Student: The target is a CMP/dCMP-type deaminase domain-containing protein.

Target sequence: MEYFRDTESSLSSDWTARFLDIARVVAGWSKDPGHKVGAVLVRPNRTIVSVGYNGFPRGTDDYHQLLNDRDTKLKRTVHAEVNAIITAGEKLDGCTLYVTPLYPCASCAGIIIQSGIRKVVAEMAHDVPDRWAEDFKAAARMFREAGLDVELVRKERV

Starting minibinder: QDILDRLIDKMFDLFFEFLKEAKDKEGVTVRISLNAADAAVENADEDDQEEVFDKILDDTERYLDAALNQ

This is the structural model for those sequences.
Amino acid sequence: MEYFRDTESSLSSDWTARFLDIARVVAGWSKDPGHKVGAVLVRPNRTIVSVGYNGFPRGTDDYHQLLNDRDTKLKRTVHAEVNAIITAGEKLDGCTLYVTPLYPCASCAGIIIQSGIRKVVAEMAHDVPDRWAEDFKAAARMFREAGLDVELVRKERV
Amino acid sequence: QDILDRLIDKMFDLFFEFLKEAKDKEGVTVRISLNAADAAVENADEDDQEEVFDKILDDTERYLDAALNQ
Repeated sequence: MEYFRDTESSLSSDWTARFLDIARVVAGWSKDPGHKVGAVLVRPNRTIVSVGYNGFPRGTDDYHQLLNDRDTKLKRTVHAEVNAIITAGEKLDGCTLYVTPLYPCASCAGIIIQSGIRKVVAEMAHDVPDRWAEDFKAAARMFREAGLDVELVRKERV
Repeated sequence: QDILDRLIDKMFDLFFEFLKEAKDKEGVTVRISLNAADAAVENADEDDQEEVFDKILDDTERYLDAALNQ
């Protein structure tokens, strides 16, 4: 089964597992009261380019009242994937993006494709509202059309 | 093409149902390559593509069920 990975190999030496663990740590830095998302960008030689988590732009006010106001949060939040890409400051051709606990939305998929990223590993840790399903499917179609390698992961944290 | 769009739709539906069932379970780990699944359909002869599509979905469901019942 070339499209499935061995589930018994929850190995600490598995680089996908290692980078997803880092993405989970980065996600924990987010102040988002809903979903805290973390992203890690990795070069083909397995060195880290950058990390990112979802949040308001650097230097803007992010008090609890603002974060808990849904309209403000939705308007101001920069996604983890976008923050990682912008922070990289270099060409990302051939890089892999690791993201957790959600698949990229369609708008992030466009940015990911334009950045030169070649592979996306998306851990989905939770069930998701039906309203997000169509957006994730749209993102997946974009990645297929652009020829990116995409993996879906559900992984228990050790 | 329409069959590949259908494949994405169906594989995500299976995966979303799996996430609901795995919510309260420990030790459940799965990894699925979407581009490998697309390639399997694309590489099949046109007359065989629906059969390959059906097999991938059946294999995916079995894989996810096995992970839930480990």

All structures and binding outcomes here are computed predictions, untested by experiment.

Up, down or flat: predicted binding after T29E in the binder?

Tutor: Up. This loop position keeps its contact with target K155 and adds target T7. Glutamate may suit the nearby lysine, though no salt bridge appears. This mutant becomes the running best.

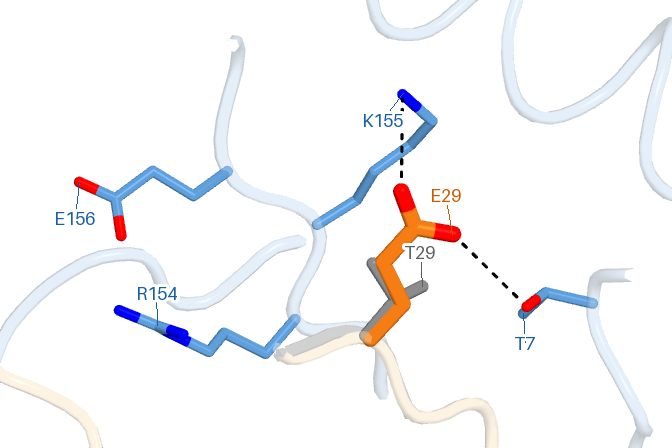
T29E near target T7 and K155, with the old side chain gray, the new one orange and target residues blue. The close-ups each come from a single predicted structure, whose polar contacts are dashed; the text counts only contacts that most of the models share.

Student: Gain, loss or no change from N35T, A36D and I56V?

Tutor: A predicted gain, so all three stay. In helix 2, T35 keeps hydrogen bonds to target D149 and V150 and adds one to the target's L148 backbone. D36 gains a salt bridge with target R5, while V56 in helix 3 still touches target Y3. The new polar contacts plausibly help, but no change is tested alone.

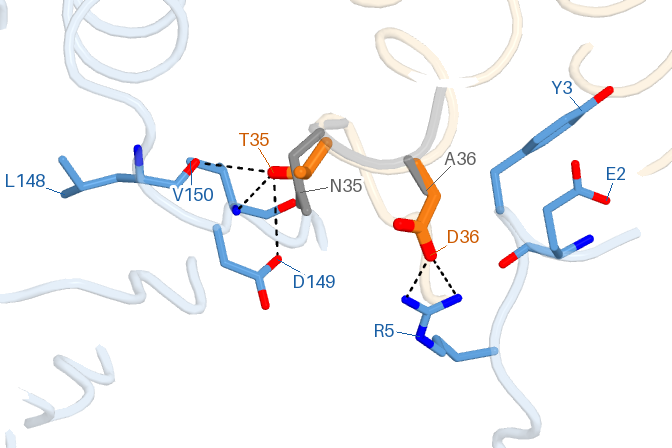
N35T and A36D near target Y3, R5, L148, D149 and V150.

Student: Suppose F12Q, F16V and V56Y were present. Would this be a poorer binder?

Tutor: Yes, it is predicted to be poorer. Both helix 1 phenylalanines cover a largely hydrophobic target patch including Y103, F136 and L152. Q12 retains only target K137, and V16 has no lasting contact. That loss probably outweighs Y56 reaching target F4.

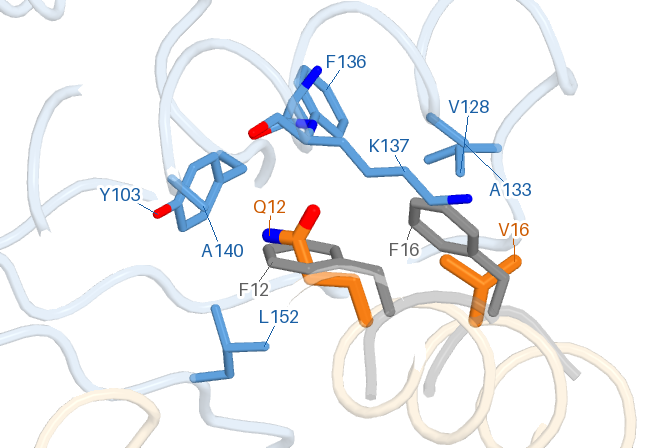
F12Q and F16V near target Y103, F136, K137 and L152.

Student: Is the D9I, K25E, A40L mutant worse at binding than the running best?

Tutor: Yes, it is modelled as worse. I9 in helix 1 gives up the salt bridge to target R141, a possible cause. Loop position 25 still only grazes target R154, and position 40 in helix 2 still meets target Y3.

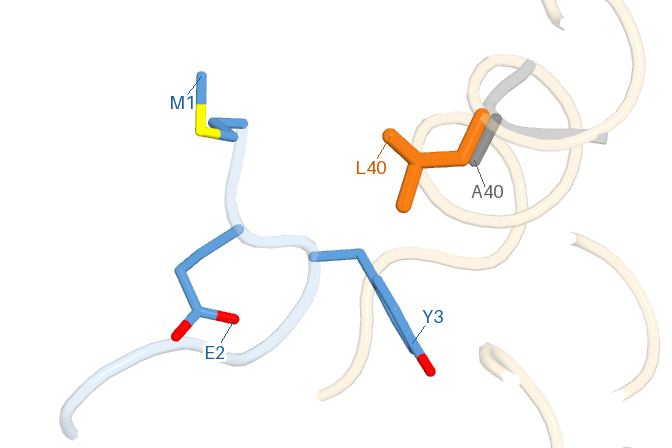
A40L near target M1, E2 and Y3.

Student: Are I8L, L19M and V56A likely to hurt the interaction?

Tutor: Yes, predicted binding falls sharply. In helix 1, position 8 trades target R144 for K137, and position 19 trades target D127 for A125. A56 still touches target Y3, but binder F16 loses target F136. Altered packing may contribute, though these shifts don't readily explain so large a drop.

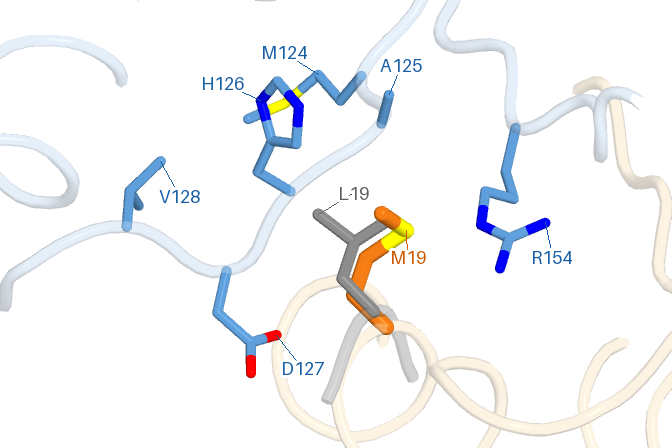
L19M near target M124, A125, H126, D127 and R154.

Student: Up, down or flat after F12M, E26K and D38S?

Tutor: Up, in the prediction, and all three carry forward. M12 keeps the phenylalanine's partners and adds target F136, so a flexible hydrophobic chain may fit well here. Loop residue K26 only brushes target E156, though it removes a like charge, and S38 in helix 2 stays against target R144. The credit can't be divided among them.

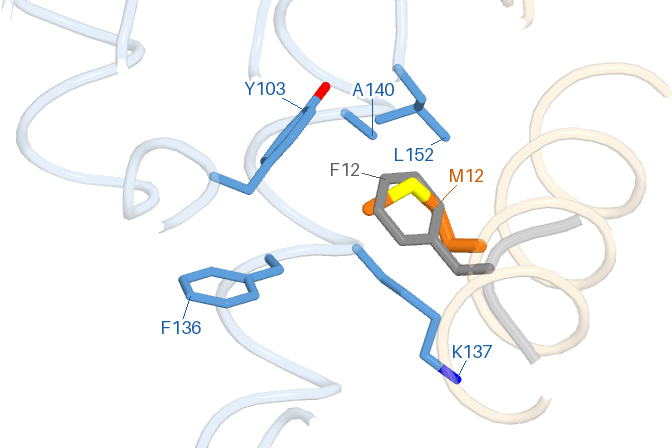
F12M near target Y103, F136, K137, A140 and L152.

Student: Gain, loss or no change from I32L?

Tutor: Essentially no predicted change, so I32 stays. Leucine adds side-chain contact with target L152, but either strand residue touches target F4 and pairs with the target's L152 backbone, which may matter more.

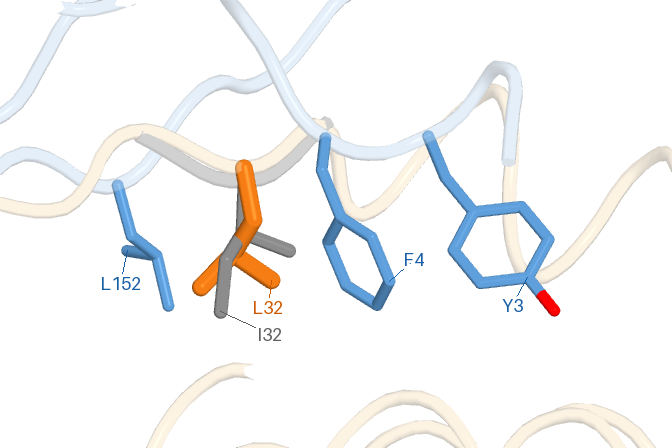
I32L near target Y3, F4 and L152.

Student: Suppose the binder carried D9S, E29F and A37R. Would it bind more poorly?

Tutor: Yes, according to the prediction. S9 swaps the salt bridge with target R141 for a hydrogen bond to target K137. F29 leaves target E156 for target E8 and S9, and position 37 in helix 2 moves from target Y3 to F4. The lost bridge is again a suspect, though never isolated.

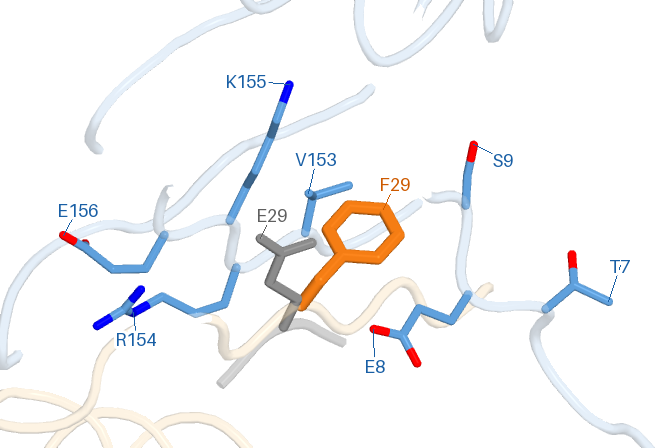
E29F near target E8, S9, K155 and E156.

Student: Is the L4Y, L34M, Y63R mutant worse than the running best?

Tutor: No, it is predicted to be equivalent, and isn't kept. These positions, one per helix, retain their target partners: R144 for 4, V150 and L152 for 34, and F4 for 63.

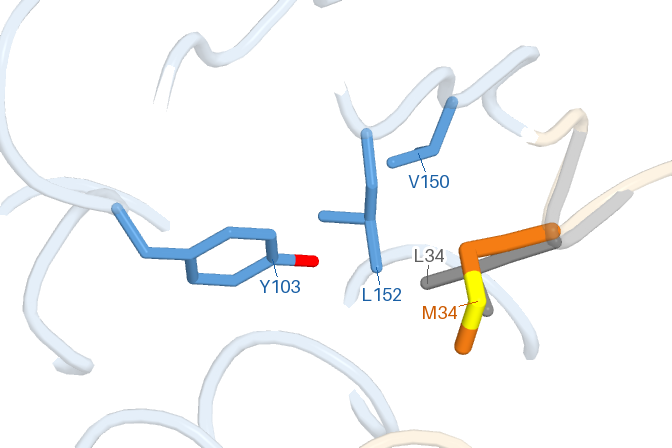
L34M near target Y103, V150 and L152.

Student: Is F18M likely to hurt?

Tutor: No, expected binding stays about the same, and F18 remains. Either side chain reaches from helix 1 to target R154, so the ring seems dispensable.

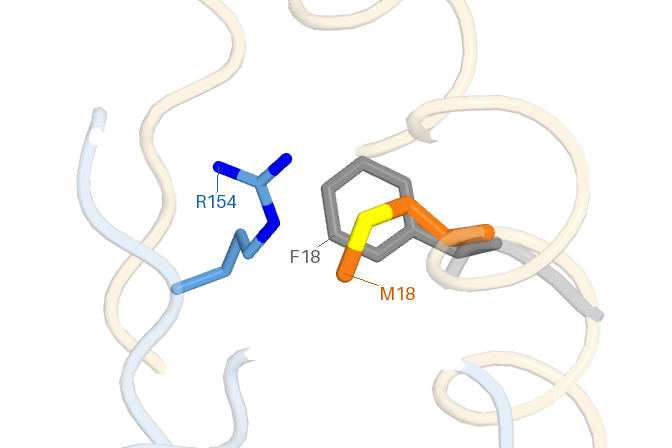
F18M near target R154.

Student: Up, down or flat after R31E, L34W and T35I?

Tutor: Far down, as modelled. On the binder's strand, R31 forms salt bridges with target D14 and E151. E31 bridges to target R5 instead and puts negative charge beside target E151. I35 loses threonine's hydrogen bonds, while the bulkier W34 keeps the same partners. The polar losses plausibly hurt, though crowding could too.

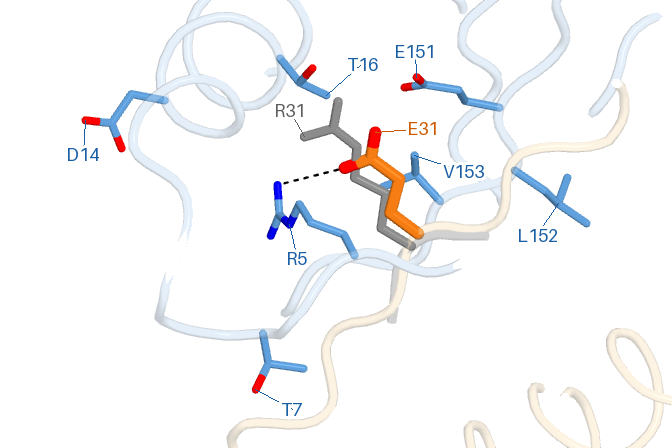
R31E near target R5, D14, T16 and E151.

Student: Gain, loss or no change from K20R?

Tutor: No real change is predicted, so K20 stays. This helix 1 position still touches target D127 but loses its salt bridge with target D130, suggesting that bridge adds little.

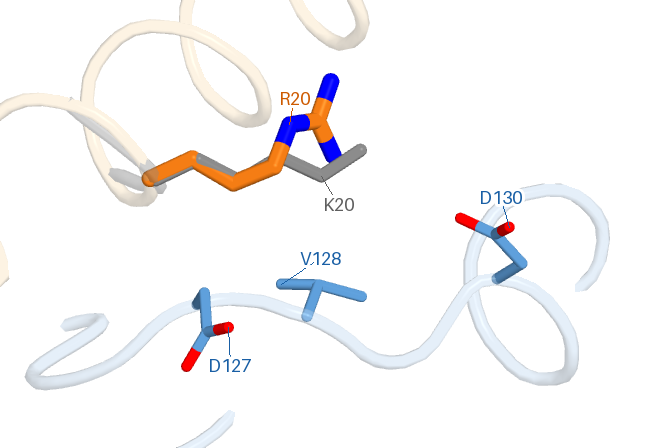
K20R near target D127, V128 and D130.

Student: Suppose D5S were present. Would binding be poorer?

Tutor: No, it is computed to be about as good, and D5 remains. S5 in helix 1 still meets target R141 but cannot form the salt bridge to target R144. Binder D2 takes that over, perhaps compensating.

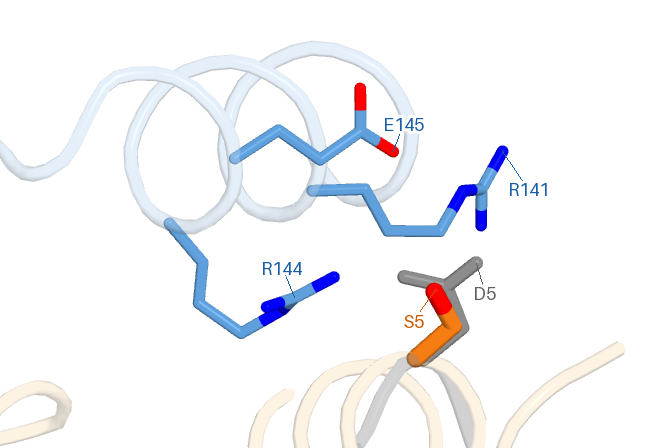
D5S near target R141, R144 and E145.

Student: Is the I32P, S38G, K55R mutant worse than the running best?

Tutor: Yes, far worse in the prediction. P32 keeps a backbone bond with target L152 but loses target F4. G38 loses target R144, and position 55 in helix 3 loses its faint contact with target M1 and Y3. Proline lacks a backbone NH and suits strands poorly, while glycine can loosen helices, so either could be responsible.

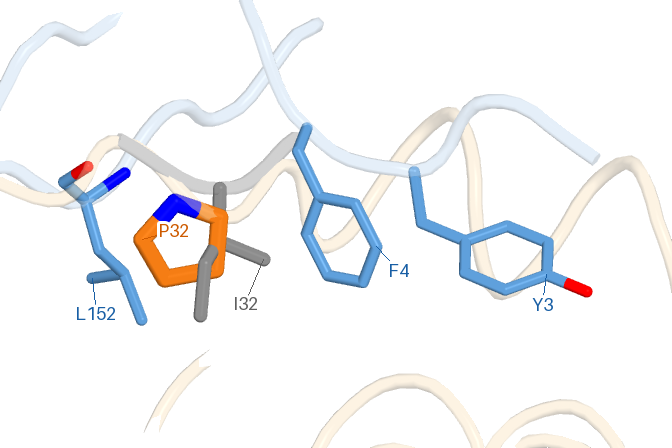
I32P near target Y3, F4 and L152.

Student: Is R31N likely to hurt the interaction?

Tutor: No, predicted binding is similar, and R31 stays. N31 loses both salt bridges but hydrogen-bonds to target E151 and keeps the backbone pairing with target R5. Losing those bridges is therefore unlikely to explain the R31E mutant by itself; charge repulsion or its other changes may.

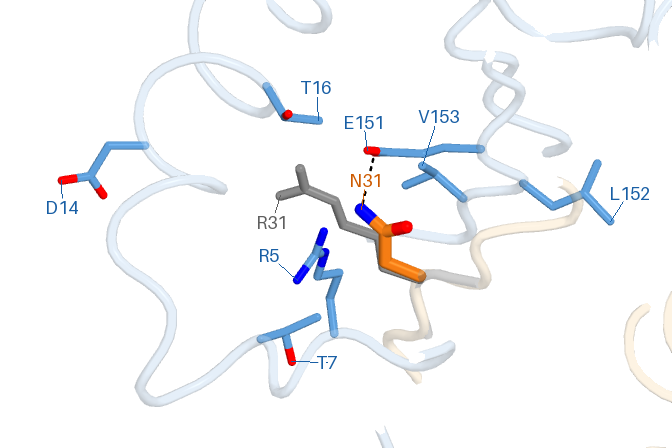
R31N near target R5, D14 and E151.

Student: Up, down or flat after K25P, V30A and V56K?

Tutor: Down, by prediction. P25 loses a slight contact with target R154, while A30 on the strand keeps its backbone bond to that residue. K56 no longer rests against target Y3. That loss may matter, as may effects on the binder's own fold.

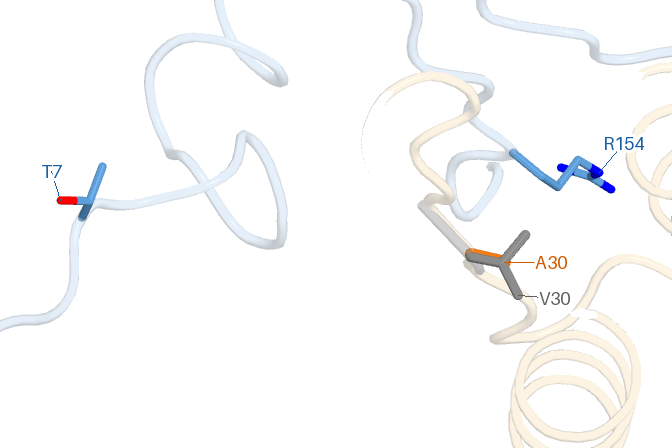
V30A near target T7 and R154.

Student: Which design is best overall?

Tutor: The one carrying F12M, E26K, T29E, N35T, A36D, D38S and I56V. It is predicted to bind far better than the start, with a confidently modelled interface.

Final sequence: QDILDRLIDKMMDLFFEFLKEAKDKKGVEVRISLTDASAAVENADEDDQEEVFDKVLDDTERYLDAALNQ

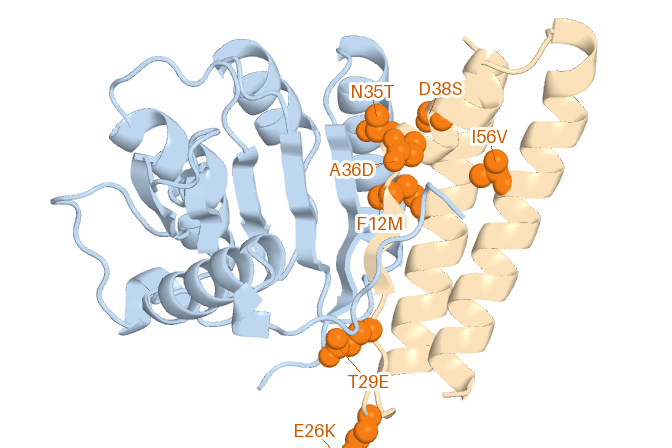
The final complex, with the target pale blue, the binder pale orange and changed side chains as orange spheres.

Student: What does this target want from a binder?

Tutor: The predictions favor substantial hydrophobic side chains at binder positions 8, 12, 15, 16 and 19, covering the target surface around M124, F136, A140 and L152. They also favor backbone pairing from binder positions 30 to 34 with target Y3, R5, V150, L152 and R154.

Around that core, the favored design has acidic residues at 9 and 36 facing target R141 and R5, glutamate at 29 near target K155, a hydrogen-bonding side chain at 35, and valine at 56 against target Y3. Binder positions 5, 18, 20, 31 and 32 each tolerate a substitute.

The predictions disfavor mutants that strip hydrophobic contact from 12 and 16, remove the acid at 9, combine an acid at 31 with a nonpolar 35, or put proline in the strand and glycine in helix 2. Even mild swaps at 8, 19 and 56 together fare badly. These warnings all come from combined changes, so blame on any one residue remains an inference.